# Mutating a nanobody against a Chelativorans DUF982 protein

The target is a DUF982 domain-containing protein from an unclassified Chelativorans.

Target sequence: MYNPSAKTVLHSVFTGMQIGAWSEPVLIRIGGPGGATDNVDSALEAIQVLVHQWPVHGGALHAEALAICFDVVDGNPDIEAARAAFIAAAEEADILA

Starting nanobody, numbered sequentially along the chain: QVQLVESGGGLVQAGGSLRLSCAASGSISSIFLMGWYRQAPGKERELVAAILKKGMAIYADSVKGRFTISRDNAKNTVYLQMNSLKPEDTAVYYCNFFVRYEDGGRIIYDQYWGKGTPVTVSS

This is the structural model for those sequences.
């Protein structure tokens, strides 16, 4: 059962970075092997990574991940489908930690 | 069967403008996301811009401020106005549509791709 604290929920509303927050962070390594891991905690954060920080553009799963994460940000409640799509894209790009 | 048809590509000098359009043929329900991707020779396909049914748009960093995406929901058509074109914008441009529908309580995503329209920007 998901039960975020009132503080966490309120922060997400005001910052916007928690829109589409999923159950567990996805760990990625943009710099490749030996680089630091980055946490991606939400569909909105995933969109930022897919658009601005993606090391390999245009993979088949990149477009799908972008579309599904957008759908969540636009109100689709299936947040975990967006997480799964983002993981698949990160695997394709060889940045999944 | 749905087909996406791009138009508006061609040869243009640097600093020039082009307007791309892409329309769906056939019977297609409400499209929630329309976008443009491009692929230069020897490179992977990359996002250019995408726009939701409600009009919210995003842009790749390389085109922000120069390109404008828009859509006409009644015609199931997406547009890309490309201004201040540079040689690095040379690519085949592809439109991409996502349709979302519910089937038995599940959300299903179908995507469609155009065949591409070439854009060449000469110096």
């Amino acid at each position: 059962m998901y039960n975020p604290s009132a503080k966490t929920v309120l922060h997400s509303v005001f910052t916007g970075m928690q829109i589409g927050a999923w159950s567990e962070p996805v760990l990625i390594r943009i710099g490749g092997p030996g680089g630091a891991t980055d946490n991606v905690d939400s569909a909105l954060e995933a969109i930022q990574v897919l658009v601005h920080q993606w090391p390999v553009h245009g993979g088949a799963l990149h477009a799908e991940a972008l579309a599904i994460c957008f759908d969540v940000v636009d109100g689709n409640p299936d947040i975990e489908a967006a997480r799964a799509a983002f993981i698949a894209a990160a695997e394709e790009a060889d940045i999944l930690a | 069967q749905v087909q996406l048809v791009e138009s508006g590509g061609g040869l243009v000098q640097a600093g020039g403008s082009l307007r791309l359009s892409c329309a769906a043929s056939g019977s297609i329900s409400s499209i929630f996301l329309m976008g443009w991707y491009r692929q230069a020779p020897g490179k992977e396909r990359e996002l250019v811009a995408a726009i939701l049914k409600k009009g919210m748009a995003i842009y790749a960093d390389s085109v922000k401020g120069r390109f404008t995406i828009s859509r006409d929901n009644a015609k199931n058509t997406v547009y890309l106005q490309m201004n201040s074109l540079k040689p690095e914008d040379t690519a085949v441009y592809y439109c991409n549509f996502f349709v979302r529908y519910e089937d038995g309580g599940r959300i299903i995503y179908d995507q469609y791709w155009g065949k591409g329209t070439p854009v060449t920007v000469s110096s």

All structures and effects described here are computed predictions, judged at the binding interface, and none is measured.

Trial 1. L52F + Y59W + R100K gives a large predicted loss against the starting design. The complex can no longer be modelled reliably, so only the old contacts are known. Binder Leu52 lies against target Phe70 and Asp74, Tyr59 grazes target Val51 and His52, and Arg100 forms a salt bridge with target Asp71. Extra bulk or lysine's shorter reach could be responsible.

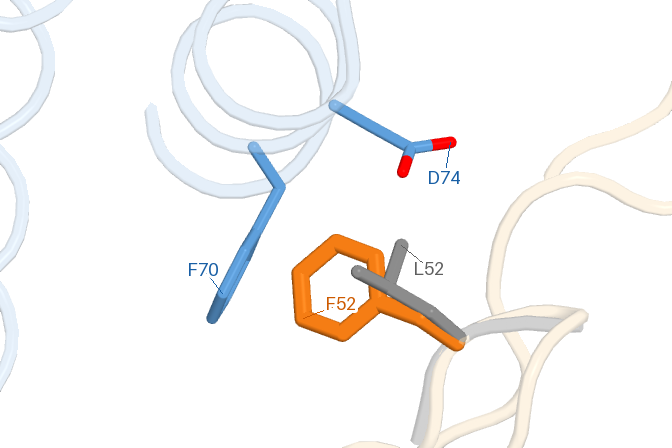
L52F overlaid on the earlier pose near target Phe70 and Asp74, with the old side chain gray, the new one orange and target residues blue. In every panel, a dashed line is a polar contact in that particular model; the description keeps to bonds found in a majority of the models.

Trial 2. F32A + I58V + Y109L is far inferior by the score, and its placement is uncertain. In the current lead, Phe32 covers target Ala67 and Asp71, Ile58 meets target Val51, Leu66 and Phe70, and Tyr109 touches target Ile68 while hydrogen bonding to Asp71 and Asn76. Removing two aromatic rings may cost too much contact, although no mutation is isolated.

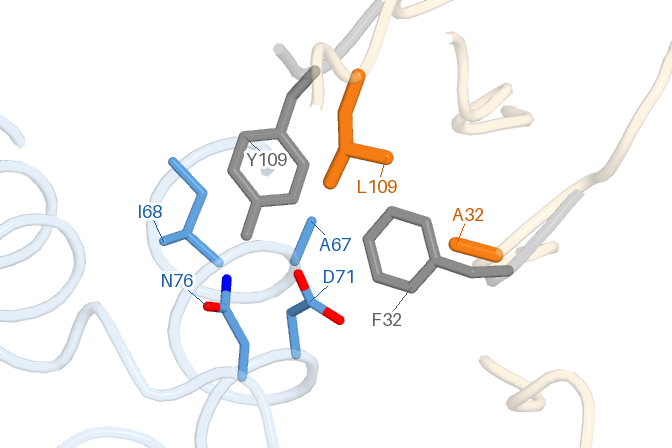
Y109L and F32A overlaid on the earlier pose beside target Ala67, Ile68, Asp71 and Asn76.

Trial 3. F98R is predicted to be strongly deleterious and leaves no dependable model of the complex. Phe98, in CDR3, rests on target Ala63, Glu64 and Ala67. Arginine could in principle pair with Glu64, but the result suggests that this alanine-rich helix face prefers a nonpolar cover to a charge.

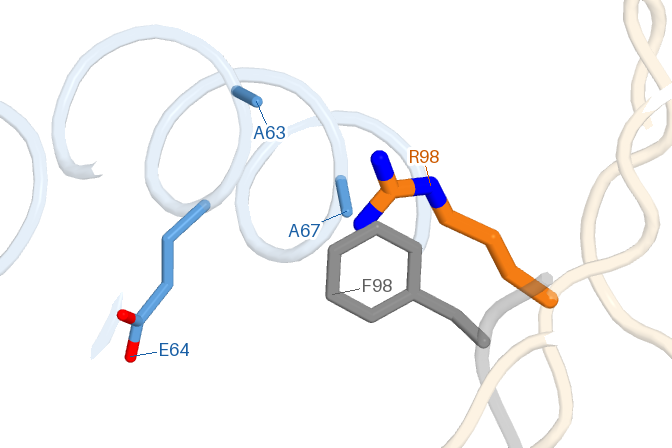
F98R beside target Ala63, Glu64 and Ala67.

Trial 4. With L52F + I58S + I107F, predicted binding is greatly reduced. Binder Leu52 and Ile58 both adjoin target Phe70, whereas Ile107 only brushes target Asn76. Serine would suit the hydrophobic patch around Phe70 poorly, but with no trustworthy structure, either new phenylalanine could also be at fault.

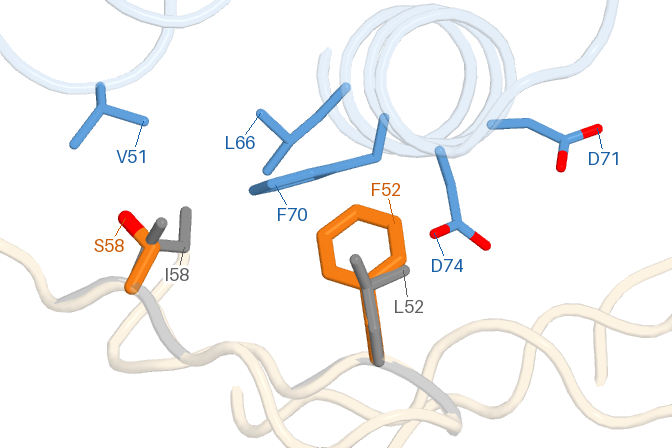
L52F and I58S overlaid on the earlier pose near target Val51, Leu66, Phe70, Asp71 and Asp74.

Trial 5. A large predicted loss follows F32Q + K54R + I107T + Q111E, and the binding mode becomes unclear. Binder position 32 loses its ring over target Ala67, and arginine replaces the lysine paired with target Asp74. Binder Gln111, at the edge of target Glu64, becomes a like charge that might repel it. These effects cannot be separated.

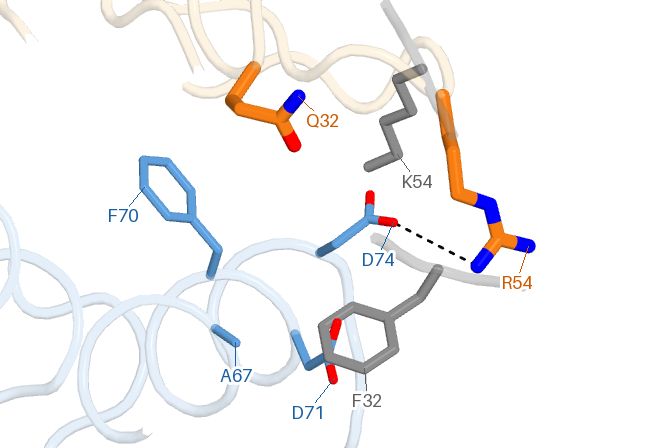
K54R and F32Q near target Ala67, Phe70, Asp71 and Asp74.

Trial 6. F32K + L33V + Y109I is far inferior by the score and yields no credible complex. Binder Phe32 and Leu33 flank target Ala67 from CDR1, with Leu33 also reaching target Phe70. The mutations put a charge on this patch, shorten its neighbor and remove the hydrogen-bonding group of Tyr109, any of which may matter.

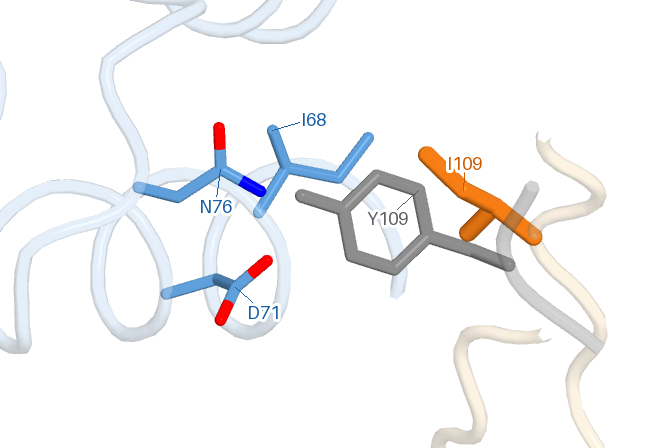
Y109I beside target Ile68, Asp71 and Asn76.

Trial 7. Y109Q alone greatly reduces predicted binding, and the nanobody cannot be placed with confidence. Glutamine can form hydrogen bonds, but it lacks the ring that rests on target Ile68 and holds a hydroxyl near Asp71 and Asn76. Polarity alone therefore seems insufficient here.

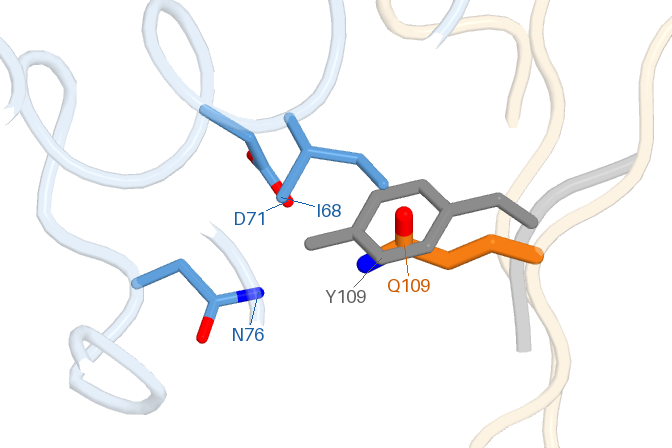
Y109Q beside target Ile68, Asp71 and Asn76.

Trial 8. I58V is predicted to be beneficial, and the variant becomes the current lead. The smaller CDR2 side chain keeps target Val51 and Phe70 but releases Leu66. In the framework, Tyr37 gains a hydrogen bond to the target's Ala63 backbone and Leu47 reaches target His62, while CDR2 Lys54 loses some contact with target Asp74. Removing one methyl group may let the framework settle closer. This mutation was also part of trial 2, which shows how a combination can hide a useful change.

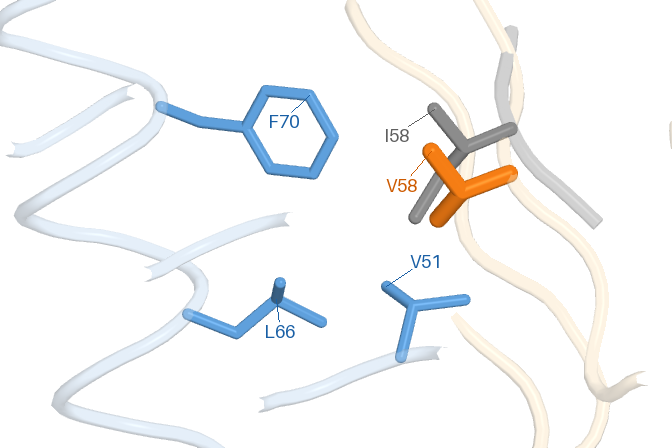
I58V beside target Val51, Leu66 and Phe70.

Trial 9. L52H + N96Y + I107L produces a large predicted gain, and all three are carried forward. Where Leu52 touched only target Phe70, histidine keeps that contact and adds hydrogen bonds to Asp71 and Asp74. Binder Leu107 now meets target Asp78, while Tyr96 merely skims target Leu66. Framework Glu44 and Leu47 gain contacts with the target loop at Val56 and His57, although framework contacts with target His62 recede. A hydrogen-bond donor beside two aspartates is an attractive explanation, but the credit belongs to the set.

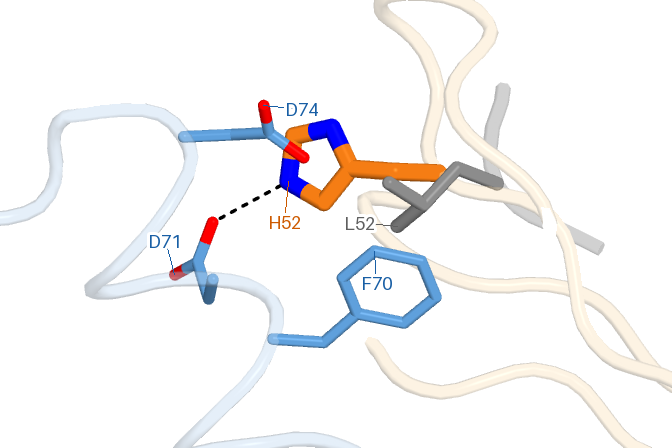
L52H beside target Phe70, Asp71 and Asp74.

Trial 10. Y109F is far inferior to the current lead by the score. The ring still lies on target Ile68, but the hydrogen bonds that Tyr109 now makes to target Asn76 and Asp78 disappear. The binder's His52 also loses its bond to target Asp71. Since only a hydroxyl is removed, that group probably helps hold CDR3 against the target loop.

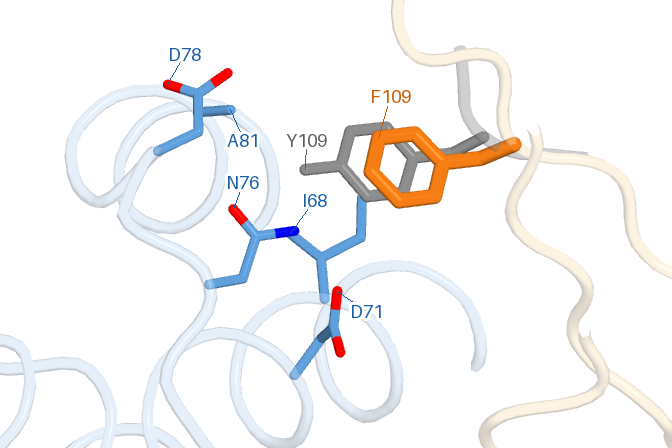
Y109F near target Ile68, Asp71, Asn76, Asp78 and Ala81.

Trial 11. A50K + F98L + R100S + Y109F is predicted to be strongly deleterious, with no reliable binding geometry. Besides repeating the hydroxyl deletion, it removes the salt bridge to target Asp71 and shrinks the cover over target Ala63 and Ala67. It also puts lysine near the nonpolar target residues Leu66 and Phe70. Several liabilities may add together.

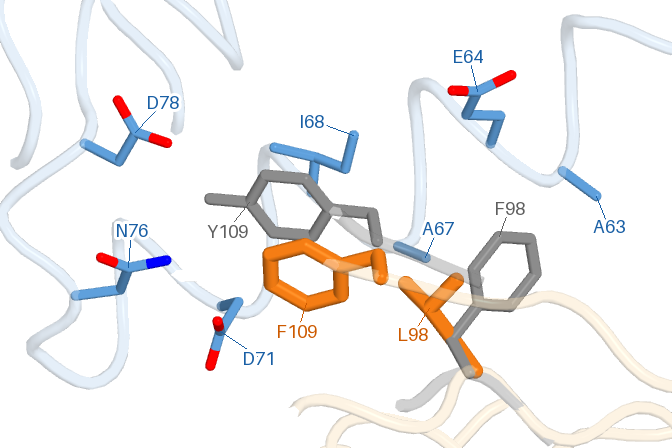
Y109F and F98L overlaid on the earlier pose near target Ala63, Glu64, Ala67, Ile68, Asn76 and Asp78.

Trial 12. Predicted binding is sharply reduced by L33I + V58R + F98I + L107R, and the orientation is unresolved. Binder Val58 sits between target Val51 and Phe70, an unpromising place for a long, charged arginine. The isoleucines also reshape two contacts with target Ala67. Any attraction between Arg107 and target Asp78 appears unable to compensate.

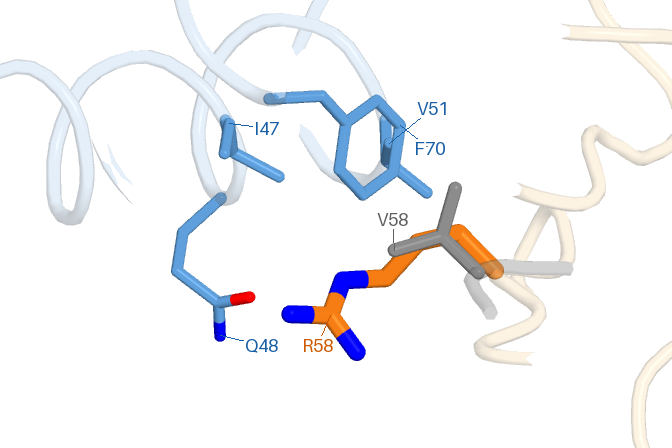
V58R near target Ile47, Gln48, Val51 and Phe70.

Trial 13. L33A + H52S + K53Y + V99N brings a predicted gain and becomes the current lead. Binder Ala33 keeps target Ala67 but gives up Phe70. Ser52 retains Phe70 and the hydrogen bond to Asp74, though not the one to Asp71. Tyr53 bonds to target Asp74 through its backbone, and Asn99 makes no persistent contact. Meanwhile, binder Ala50 reaches target Phe70 and Phe32 reaches target Ile68. Smaller side chains may allow a closer fit, although their individual contributions are unknown.

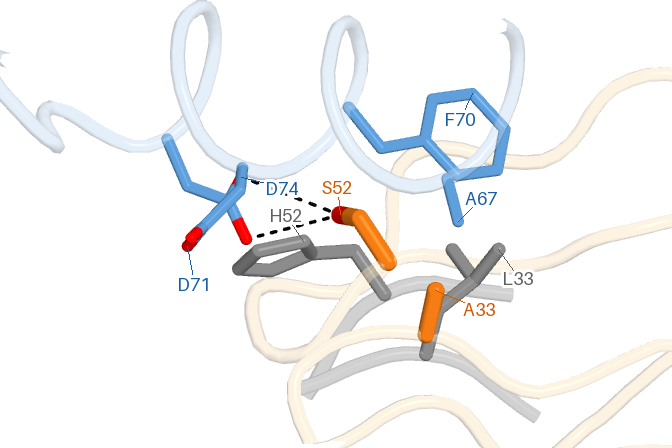
H52S and L33A near target Ala67, Phe70, Asp71 and Asp74.

Trial 14. A50Y + I51L + Y59S results in a large predicted loss. Binder Tyr50 spreads over target Leu66, Ala67 and Phe70, while positions 51 and 59 remain peripheral. However, binder Phe32, Ala33 and Met56 lose contact with target Ile68, Ala67 and Ile47, respectively. The new ring may prop the surfaces apart, so that one residue's added contacts come at its neighbors' expense.

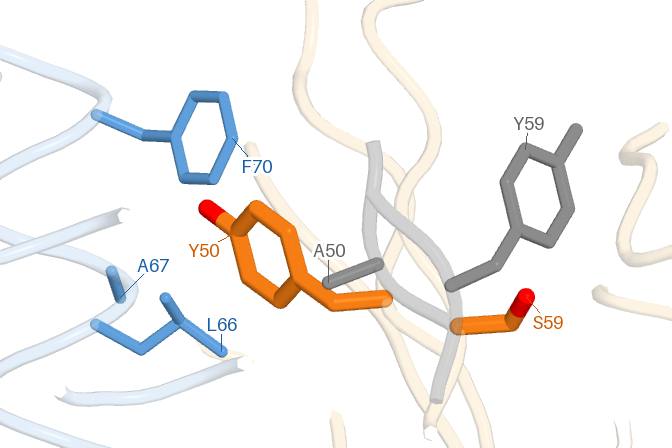
A50Y and Y59S with target Leu66, Ala67 and Phe70.

Trial 15. S52N + Y96H + R100W is far inferior by the score, and no convincing complex emerges. Tryptophan cannot reproduce the salt bridge from binder Arg100 to target Asp71, and asparagine enlarges the serine bonded to target Asp74. Binder Tyr96 has so little contact that the interface says little about its replacement.

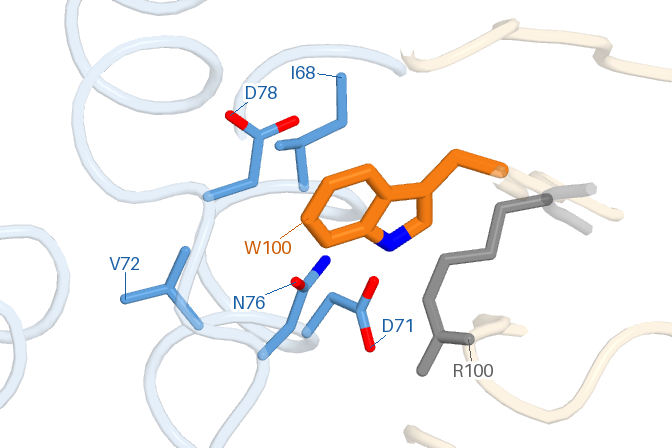
R100W overlaid on the earlier pose near target Ile68, Asp71, Val72, Asn76 and Asp78.

Trial 16. R100T is predicted to be deleterious. Threonine still hydrogen bonds to target Asp71, but the salt bridge and the contact along arginine's long side chain are gone. Binder Tyr109 also loses its bond to target Asn76. A short, neutral donor thus seems only a partial substitute.

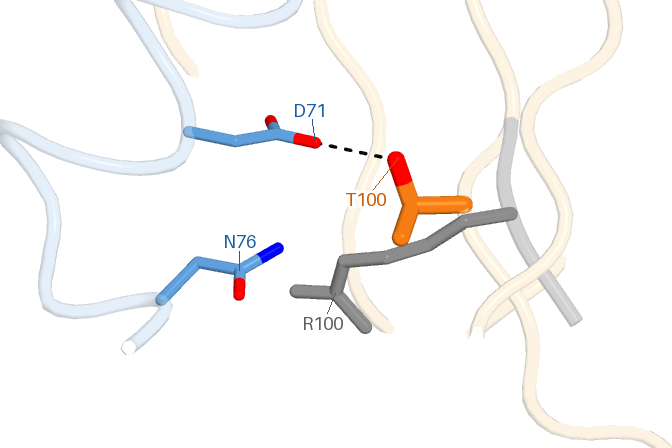
R100T near target Asp71 and Asn76.

Trial 17. For I51W + S52K + Y59S, predicted binding is greatly reduced and the modelled arrangement is doubtful. Lysine might complement target Asp74, but it is much longer than the binder's Ser52 and must also fit beside target Phe70. Tryptophan adds bulk next door in CDR2, so crowding is plausible, though unproven.

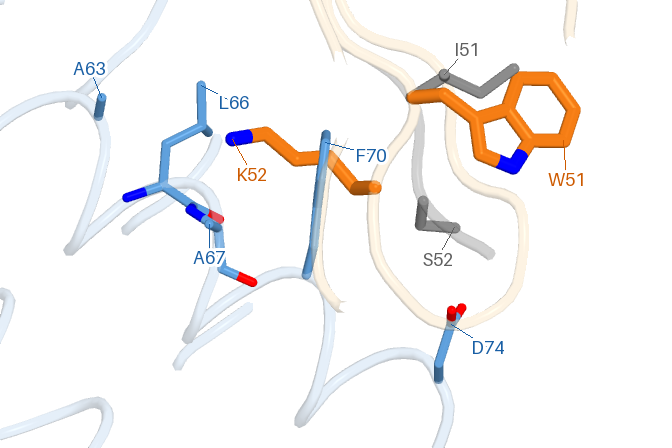
S52K and I51W overlaid on the earlier pose near target Ala63, Leu66, Ala67, Phe70 and Asp74.

Trial 18. A33L + R100N + Y109T gives a predicted loss. Binder Leu33 regains target Phe70, but Ala50 loses it. Asn100 offers target Asp71 a hydrogen bond in place of a salt bridge, and Thr109 makes no lasting contact. The loss is milder than for Y109F in an earlier lead, a difference the contacts do not explain.

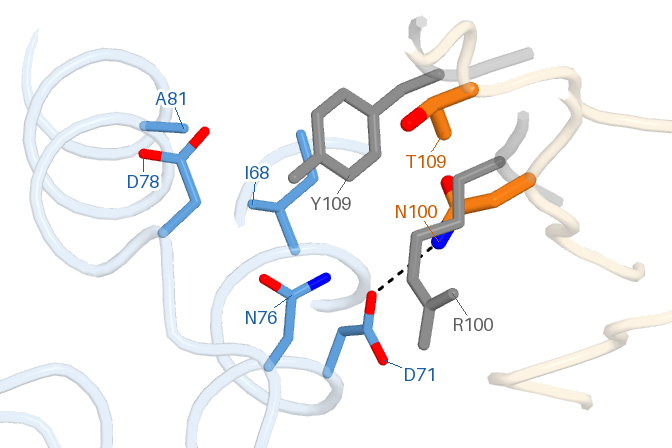
Y109T and R100N near target Ile68, Asp71, Asn76, Asp78 and Ala81.

The best design comes from trial 13 and is far superior to the start by the score. It carries L33A + L52S + K53Y + I58V + N96Y + V99N + I107L.

Final sequence: QVQLVESGGGLVQAGGSLRLSCAASGSISSIFAMGWYRQAPGKERELVAAISYKGMAVYADSVKGRFTISRDNAKNTVYLQMNSLKPEDTAVYYCYFFNRYEDGGRLIYDQYWGKGTPVTVSS

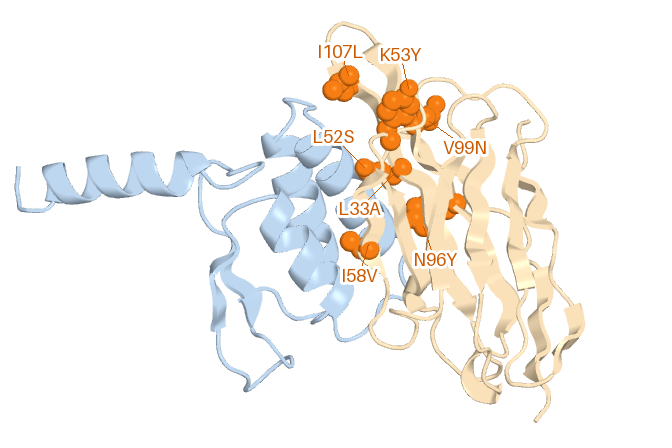
The whole final complex, with the target pale blue, the binder pale orange and side chains that differ from the start shown as orange spheres.

The predictions favor a binder that covers the target helix from Ala63 to Asp74 with nonpolar groups and gives its aspartates polar partners. Aromatic Phe98 and Phe32 cover target Ala63, Ala67 and Ile68, with the firmer evidence for Phe98. Tyr109 supplies both a ring for target Ile68 and a hydroxyl for Asn76 and Asp78, while Arg100 supplies a positive charge for Asp71. Target Asp74 accepts hydrogen bonds from Ser52 and the adjacent CDR2 backbone. Framework Tyr37, Arg45 and Leu47 extend the interface across target His57, Gly58, His62 and Ala63.

Around target Val51, Ala67 and Phe70, the predictions favor compact residues: valine at binder position 58 and, on evidence from combined mutations, alanine at 33 and 50 and serine at 52. They disfavor arginine at 98, loss of the charge at 100, and loss of either the ring or the hydroxyl at 109. More tentatively, they disfavor bulky or charged side chains crowded against target Phe70.